# Editing a minibinder against a DUF3261 domain-containing protein

The target is a DUF3261 domain-containing protein from Paraglaciecola.

Target sequence: MSKRLILVTALLMAVNACSSMSQAPLKKFSLHLLAPKSGPKPALYQQKLSLYTKGNVSQVLVVLKVEYAGIKLRALLPTGQSLYSINYDGQTLSKQNLANVELPAEEMLSMLQFALWPSDILHETYNASGNWQIEETKKFRLLTLNGKNTLRVDFVNQNTLHLTNYPHQYNVKVETLEHKRL

Starting binder: EPSRLDADDLEFLLQLSESALRKFLSDFSPEEALRFLRLLLEADSSKSGDFFKFVRRFFEAFLRLL

Backbone model:
Amino acid sequence: MSKRLILVTALLMAVNACSSMSQAPLKKFSLHLLAPKSGPKPALYQQKLSLYTKGNVSQVLVVLKVEYAGIKLRALLPTGQSLYSINYDGQTLSKQNLANVELPAEEMLSMLQFALWPSDILHETYNASGNWQIEETKKFRLLTLNGKNTLRVDFVNQNTLHLTNYPHQYNVKVETLEHKRL
Amino acid sequence: EPSRLDADDLEFLLQLSESALRKFLSDFSPEEALRFLRLLLEADSSKSGDFFKFVRRFFEAFLRLL
Repeated sequence: MSKRLILVTALLMAVNACSSMSQAPLKKFSLHLLAPKSGPKPALYQQKLSLYTKGNVSQVLVVLKVEYAGIKLRALLPTGQSLYSINYDGQTLSKQNLANVELPAEEMLSMLQFALWPSDILHETYNASGNWQIEETKKFRLLTLNGKNTLRVDFVNQNTLHLTNYPHQYNVKVETLEHKRL
Repeated sequence: EPSRLDADDLEFLLQLSESALRKFLSDFSPEEALRFLRLLLEADSSKSGDFFKFVRRFFEAFLRLL
């Protein structure tokens, strides 16, 4: 059974559970979190995320607020249940997950940052160790670690991008429903 | 039944534009859309703001599809 199917199934089951004493750990996979001040101009993004696995699609409403002082992210299921919330000011990450949510909130934020942050900031951050490499064009960004694919972003059109997470074997379509400058 | 949305979730949802809500609901069945819209209507304590007005308009439109 693929890790994508297991990951999405566990996420769906975790969201539907009434409570949990602790989350089941995922294997650690460390994308970098990027400073809010290094990001795009302050804006509010309202996004529909579609998480694709073997024959299943899970949809999530994301509200992402990016300001120089900090980032706030809220993710909601179509049922109205909160999936998780994130506050990140560049130093401290504060996060809350629903019980039984197994997808790390910081992984979602890091993937969105890799898609939205300026190219020069990404190169500066990831090339520091020499183990990461970024290949990019106007159509995509590809992040590799020690020659192995880690994260791919495809810029499908002006409001749609596609994320491929190779270590955890899932895909995300990100549709920007609204982009409002702050 | 009380709202499932807490105050922090409501604060962020109240920032939704009418166009964003329309796009979010575009793939929903009328039944799914009505459930979500009812949660929003029940969570909006003002019941008279611009948010409530366009959410109610969507609710009524989806009712007509049943």

Every structure and binding outcome here is computed, not measured.

## Ser17Thr

Binder Ser17, in a loop, hydrogen-bonds to target Glu178. If we make Ser17Thr, do we lose affinity?

Prediction: Yes, affinity falls sharply. No reliable pose emerges. Threonine keeps the hydroxyl, but its extra methyl may crowd the loop.

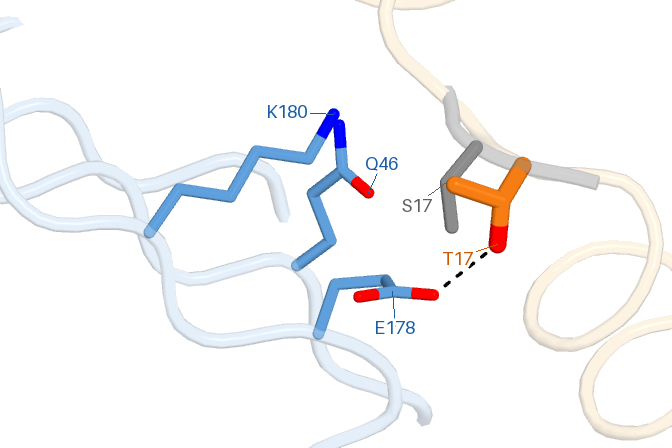
Ser17Thr near target Gln46, Glu178 and Lys180, with the old side chain gray, the new one orange and target residues blue. The close-ups each come from a single predicted structure, whose polar contacts are dashed; some don't hold up in repeat predictions, and the text doesn't count them.

## Asp9Ser

Binder Asp9, in helix 1, rests against target Leu76. Does Asp9Ser outperform the best design so far at binding?

Prediction: No, it underperforms. Its placement is uncertain. Removing a negative charge near target Arg74 may be the cost.

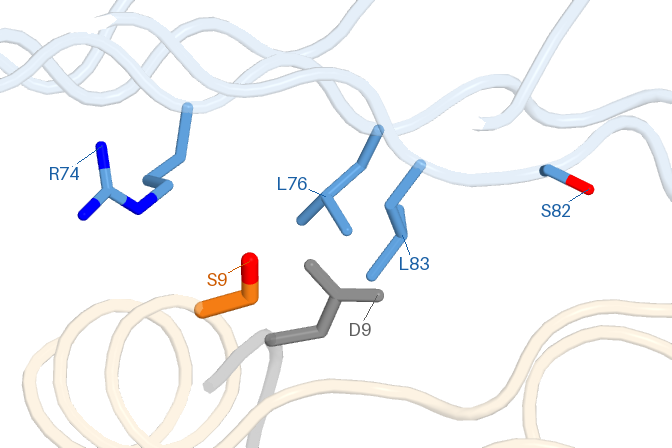
Asp9Ser near target Arg74, Leu76 and Ser82.

## Phe36Trp

Binder Phe36, in helix 3, packs against target Pro78. Does Phe36Trp improve recognition of the target?

Prediction: No, recognition worsens greatly. The binder finds no dependable position, perhaps because the larger ring does not fit.

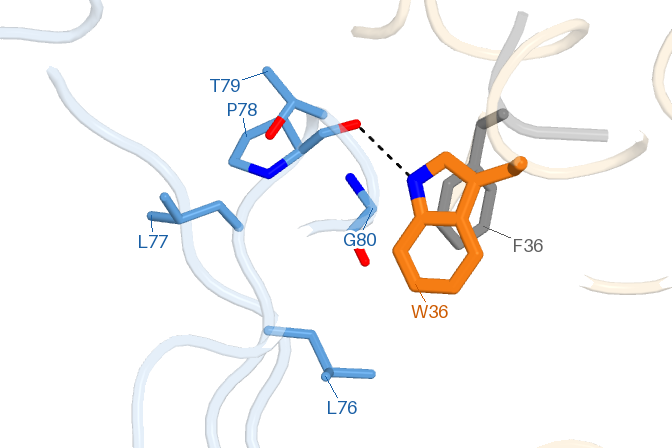
Phe36Trp beside the target stretch from Leu76 to Gly80.

## Arg4Ile and Asp9His

Binder Arg4, in a loop, has no steady target contact, while Asp9 touches target Leu76. With Arg4Ile and Asp9His, is binding tighter or looser than in the best design so far?

Prediction: Looser. The pose is unresolved. Losing aspartate's charge could again matter, although either edit may be responsible.

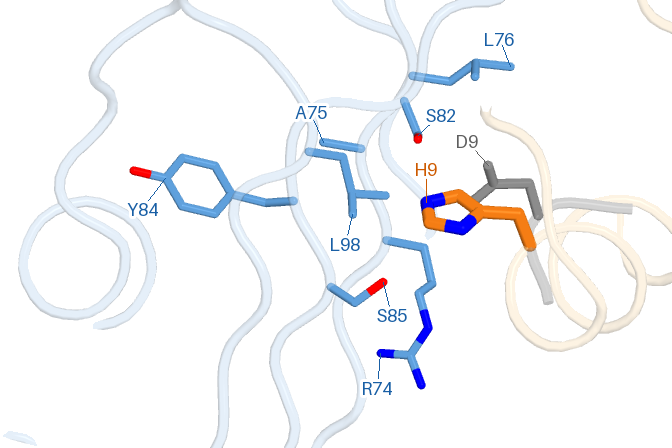
Asp9His near target Arg74, Leu76 and Ser85.

## Leu16Val

Binder Leu16, in the loop after helix 1, packs against target Leu61. Does Leu16Val tend to improve or spoil binding?

Prediction: It tends to improve it, and the edit is carried forward. Val16 only grazes target Gln46, Leu61 and Val63, and the pose shifts. Binder Asp9 gains a salt bridge to Arg74, Phe12 reaches Lys65, and Phe36 meets Leu76. Binder Leu5 leaves Gly80, and Asp9 leaves Leu76. The shorter side chain probably lets its neighbours settle more favorably.

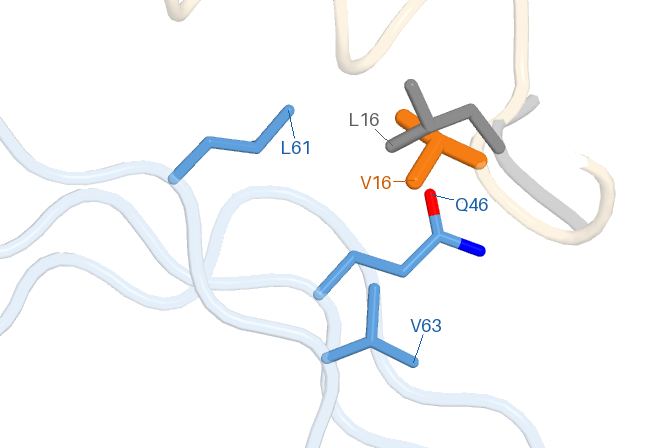
Leu16Val near target Gln46, Leu61 and Val63.

## Lys23Arg and Arg35His

Binder Lys23, in helix 2, packs against target Leu177 and hydrogen-bonds to its backbone. Arg35, in helix 3, makes no lasting target contact. If we make Lys23Arg and Arg35His, do we lose affinity?

Prediction: Yes, affinity falls. Arg23 keeps lysine's contacts and adds a salt bridge to target Glu178, while His35 stays unengaged. Elsewhere, binder Asp8 loses a salt bridge to Arg74, and Phe36 and Leu40 lose Leu76. These losses may outweigh the gain.

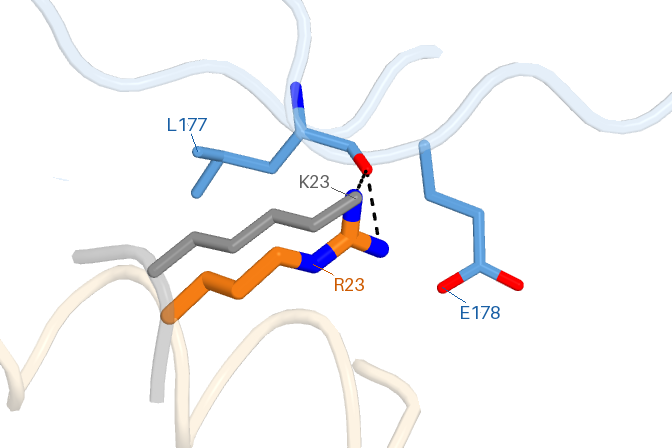
Lys23Arg near target Leu177 and Glu178.

## Lys23Arg

Here only binder Lys23, the partner of target Leu177, changes. Does Lys23Arg alone outperform the best design so far at binding?

Prediction: No, it underperforms. Arg23 holds Leu177 as lysine did, without the Glu178 bridge, and binder Leu40 parts from target Leu76 and Gly80. Arginine is thus unfavorable even without Arg35His, though the contacts leave the reason unclear.

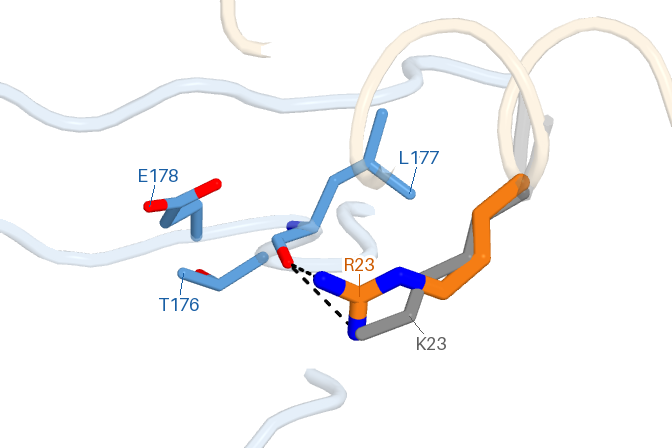
Lys23Arg near target Thr176, Leu177 and Glu178.

## Phe54Thr

Binder Phe54, in helix 4, has no steady contact with the target. Does Phe54Thr improve recognition?

Prediction: Yes, recognition improves, and the edit joins Leu16Val. Thr54 is also unengaged, and binder Leu40 again loses target Leu76 and Gly80, so those contacts seem dispensable. The interface does not explain the gain, which may arise within the binder's fold.

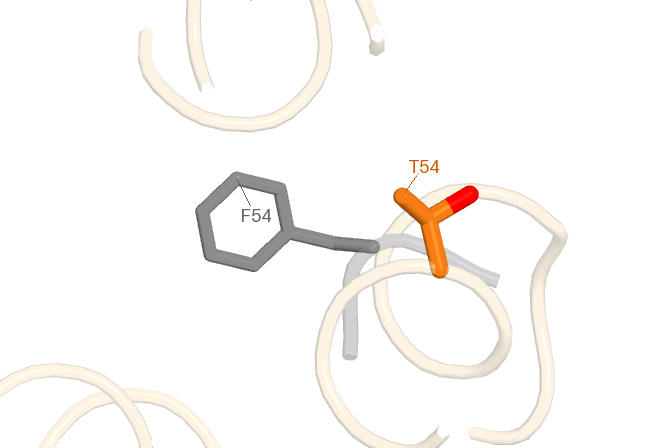
Phe54Thr, with the old binder laid onto the new pose and no target residue close enough to draw.

## Leu39Ile and Ala43Ile

In helix 3, binder Leu39 packs against target Thr79, while Ala43 has no regular target partner. With Leu39Ile and Ala43Ile, is binding tighter or looser than in the best design so far?

Prediction: Tighter, and both edits are kept. Ile39 still meets Thr79, and Ile43 gains no steady contact. The branched side chains may adjust the helix's packing, but neither edit can be credited alone.

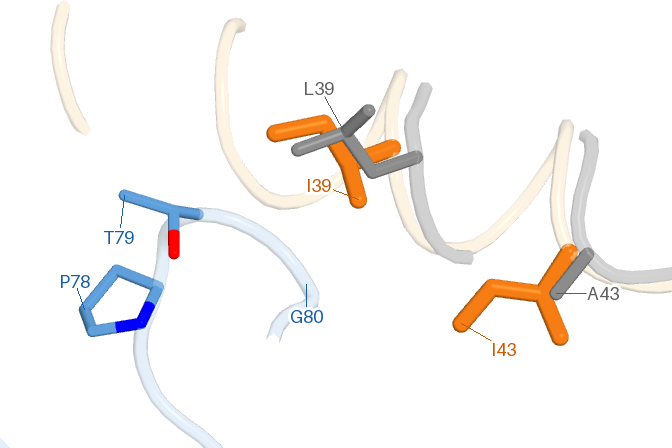
Leu39Ile and Ala43Ile near target Pro78, Thr79 and Gly80.

## Glu1Leu

Binder Glu1, at the chain's tip, makes no lasting target contact. Does Glu1Leu tend to improve or spoil binding?

Prediction: It seems to do neither, and the edit is not kept. Leu1 is equally detached, which probably explains why trading a charge for a hydrophobic group matters little.

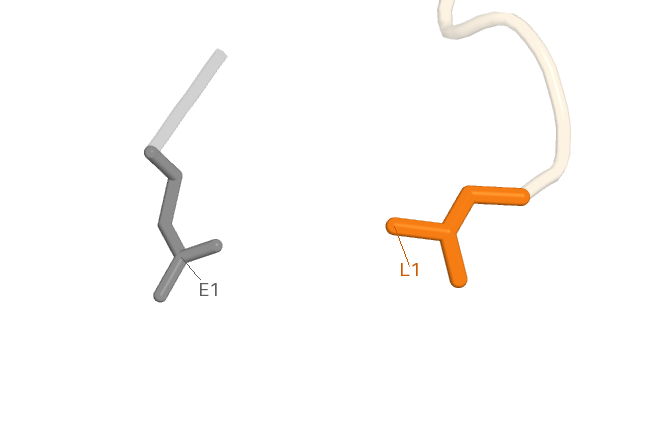
Glu1Leu, with the old binder laid onto the new pose and no target residue near enough to show.

## Phe36Tyr

Binder Phe36 now packs against target Leu76 and Pro78. If we make Phe36Tyr, do we lose affinity?

Prediction: Yes, affinity drops steeply. Tyr36 keeps Pro78 but exchanges Leu76 for Leu77. Tyrosine and tryptophan both add bulk and a polar group, suggesting a snug, nonpolar site.

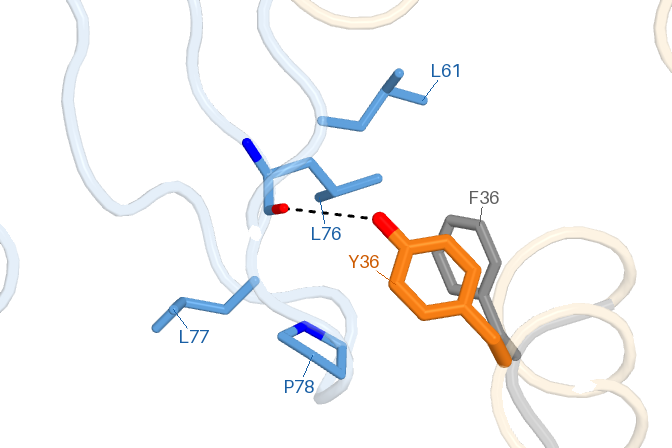
Phe36Tyr among target Leu61, Leu76, Leu77 and Pro78.

## Phe24Met

Binder Phe24, in helix 2, packs against target Lys48, Val60, Leu61 and Leu177, and has a backbone hydrogen bond with Lys48. Does Phe24Met outperform the best design so far at binding?

Prediction: No, it underperforms by a wide margin. No trustworthy pose results. Flexible methionine probably cannot replace a broad, rigid ring on this patch.

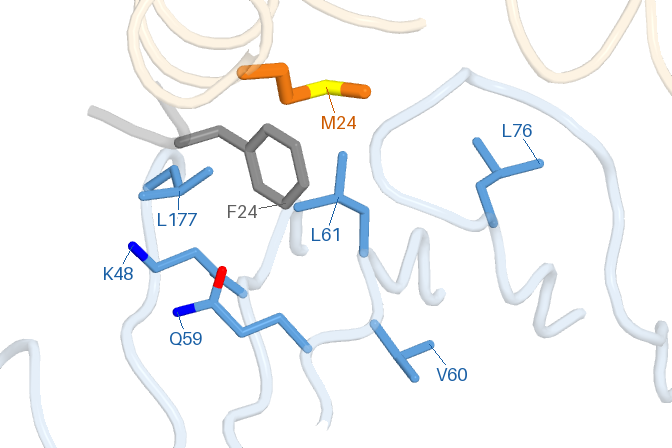
Phe24Met among target Lys48, Val60, Leu61 and Leu177.

## Ala20Leu

Binder Ala20, in helix 2, lies against target Gln46 and Leu177. Does Ala20Leu improve recognition of the target?

Prediction: No, recognition becomes much worse. The binder's position is uncertain. Where a methyl already reaches the target, leucine probably pushes the helix away.

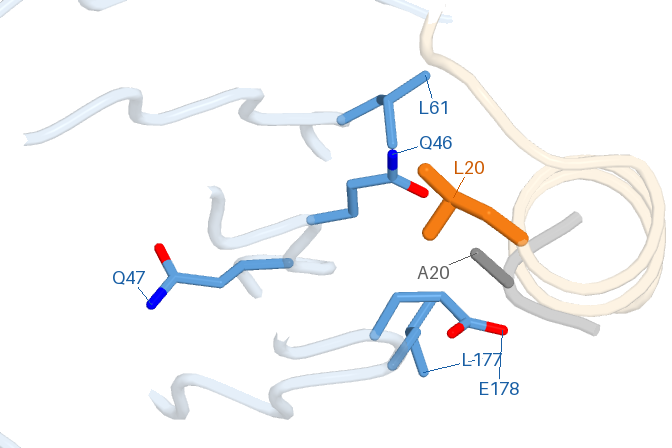
Ala20Leu near target Gln46, Leu61 and Leu177.

## Ser3Arg

Binder Ser3, in the opening loop, just brushes target Gln81, Ser82 and Leu98. With Ser3Arg, is binding tighter or looser than in the best design so far?

Prediction: Neither; affinity is about the same, and Ser3 stays. Arg3 hydrogen-bonds to target Ser82, Ser85 and Gln96, and also packs against Gln96. Such bonds may only repay the cost of displacing water and ordering a long side chain.

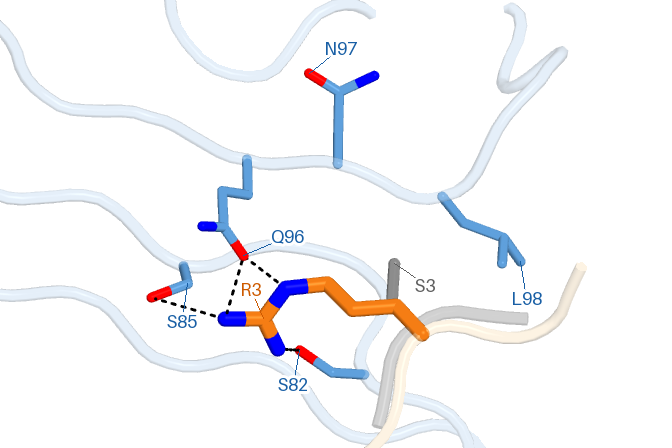
Ser3Arg near target Ser82, Ser85 and Gln96.

## Phe12Trp and Leu13Met

In helix 1, binder Phe12 packs against target Val63, Lys65, Lys72 and Arg74, and Leu13 against Leu76. Do Phe12Trp and Leu13Met together tend to improve or spoil binding?

Prediction: They spoil it severely. Trp12 keeps Val63 and Arg74 but loses the lysines, while Met13 still touches Leu76. The larger ring may fit poorly among the lysines' hydrocarbon stems, but methionine could also contribute.

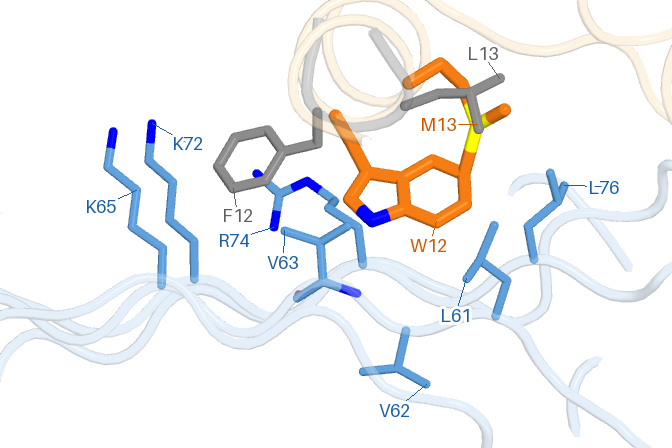
Phe12Trp and Leu13Met near target Val63, Lys65, Lys72, Arg74 and Leu76.

## Gln15His

Binder Gln15, in helix 1, packs against target Leu44 and has a backbone hydrogen bond with Gln46. If we make Gln15His, do we lose affinity?

Prediction: Yes, affinity falls. His15 preserves these interactions, so the contacts do not explain the decline.

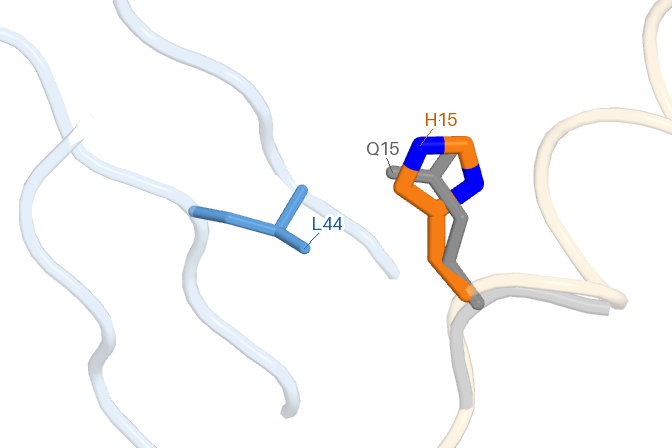
Gln15His beside target Leu44.

## The resulting binder

The best design overall carries Leu16Val, Phe54Thr, Leu39Ile and Ala43Ile. It is predicted to bind far better than the starting binder, and its interface is modelled with confidence.

Final binder: EPSRLDADDLEFLLQVSESALRKFLSDFSPEEALRFLRILLEIDSSKSGDFFKTVRRFFEAFLRLL

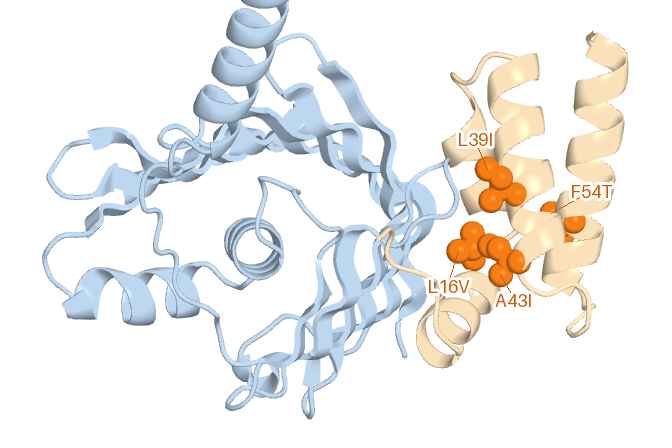
The whole final complex, with the target pale blue, the binder pale orange and side chains that differ from the start as orange spheres.

## What this target wants from a binder

The predictions favor phenylalanine at the binder's main packing positions: Phe24 against target Lys48, Val60, Leu61 and Leu177, and Phe36 against Leu76 and Pro78. They also favor keeping Phe12 and Leu13, tested only together, over the strands bearing Val63 and Leu76.

Nearby, compact binder side chains fare best: valine at 16, serine at 17 to hydrogen-bond with target Glu178, and alanine at 20. The preferred polar partners are binder Asp9 for target Arg74, Lys23 for the Leu177 backbone, and Gln15 beside Leu44. Binder Asp27 also forms a salt bridge with Lys48, and Phe28 packs against Pro78, though neither was varied.

The predictions further favor the isoleucine pair at binder positions 39 and 43, and threonine at 54, although only Ile39 steadily touches the target. The edits at positions 1 and 3 make little difference.

They argue against enlarging binder residues 17, 20 or 36, removing the ring at 24 or the charge at 9, and using arginine at 23 or histidine at 15. Added contacts alone do not ensure better predicted binding.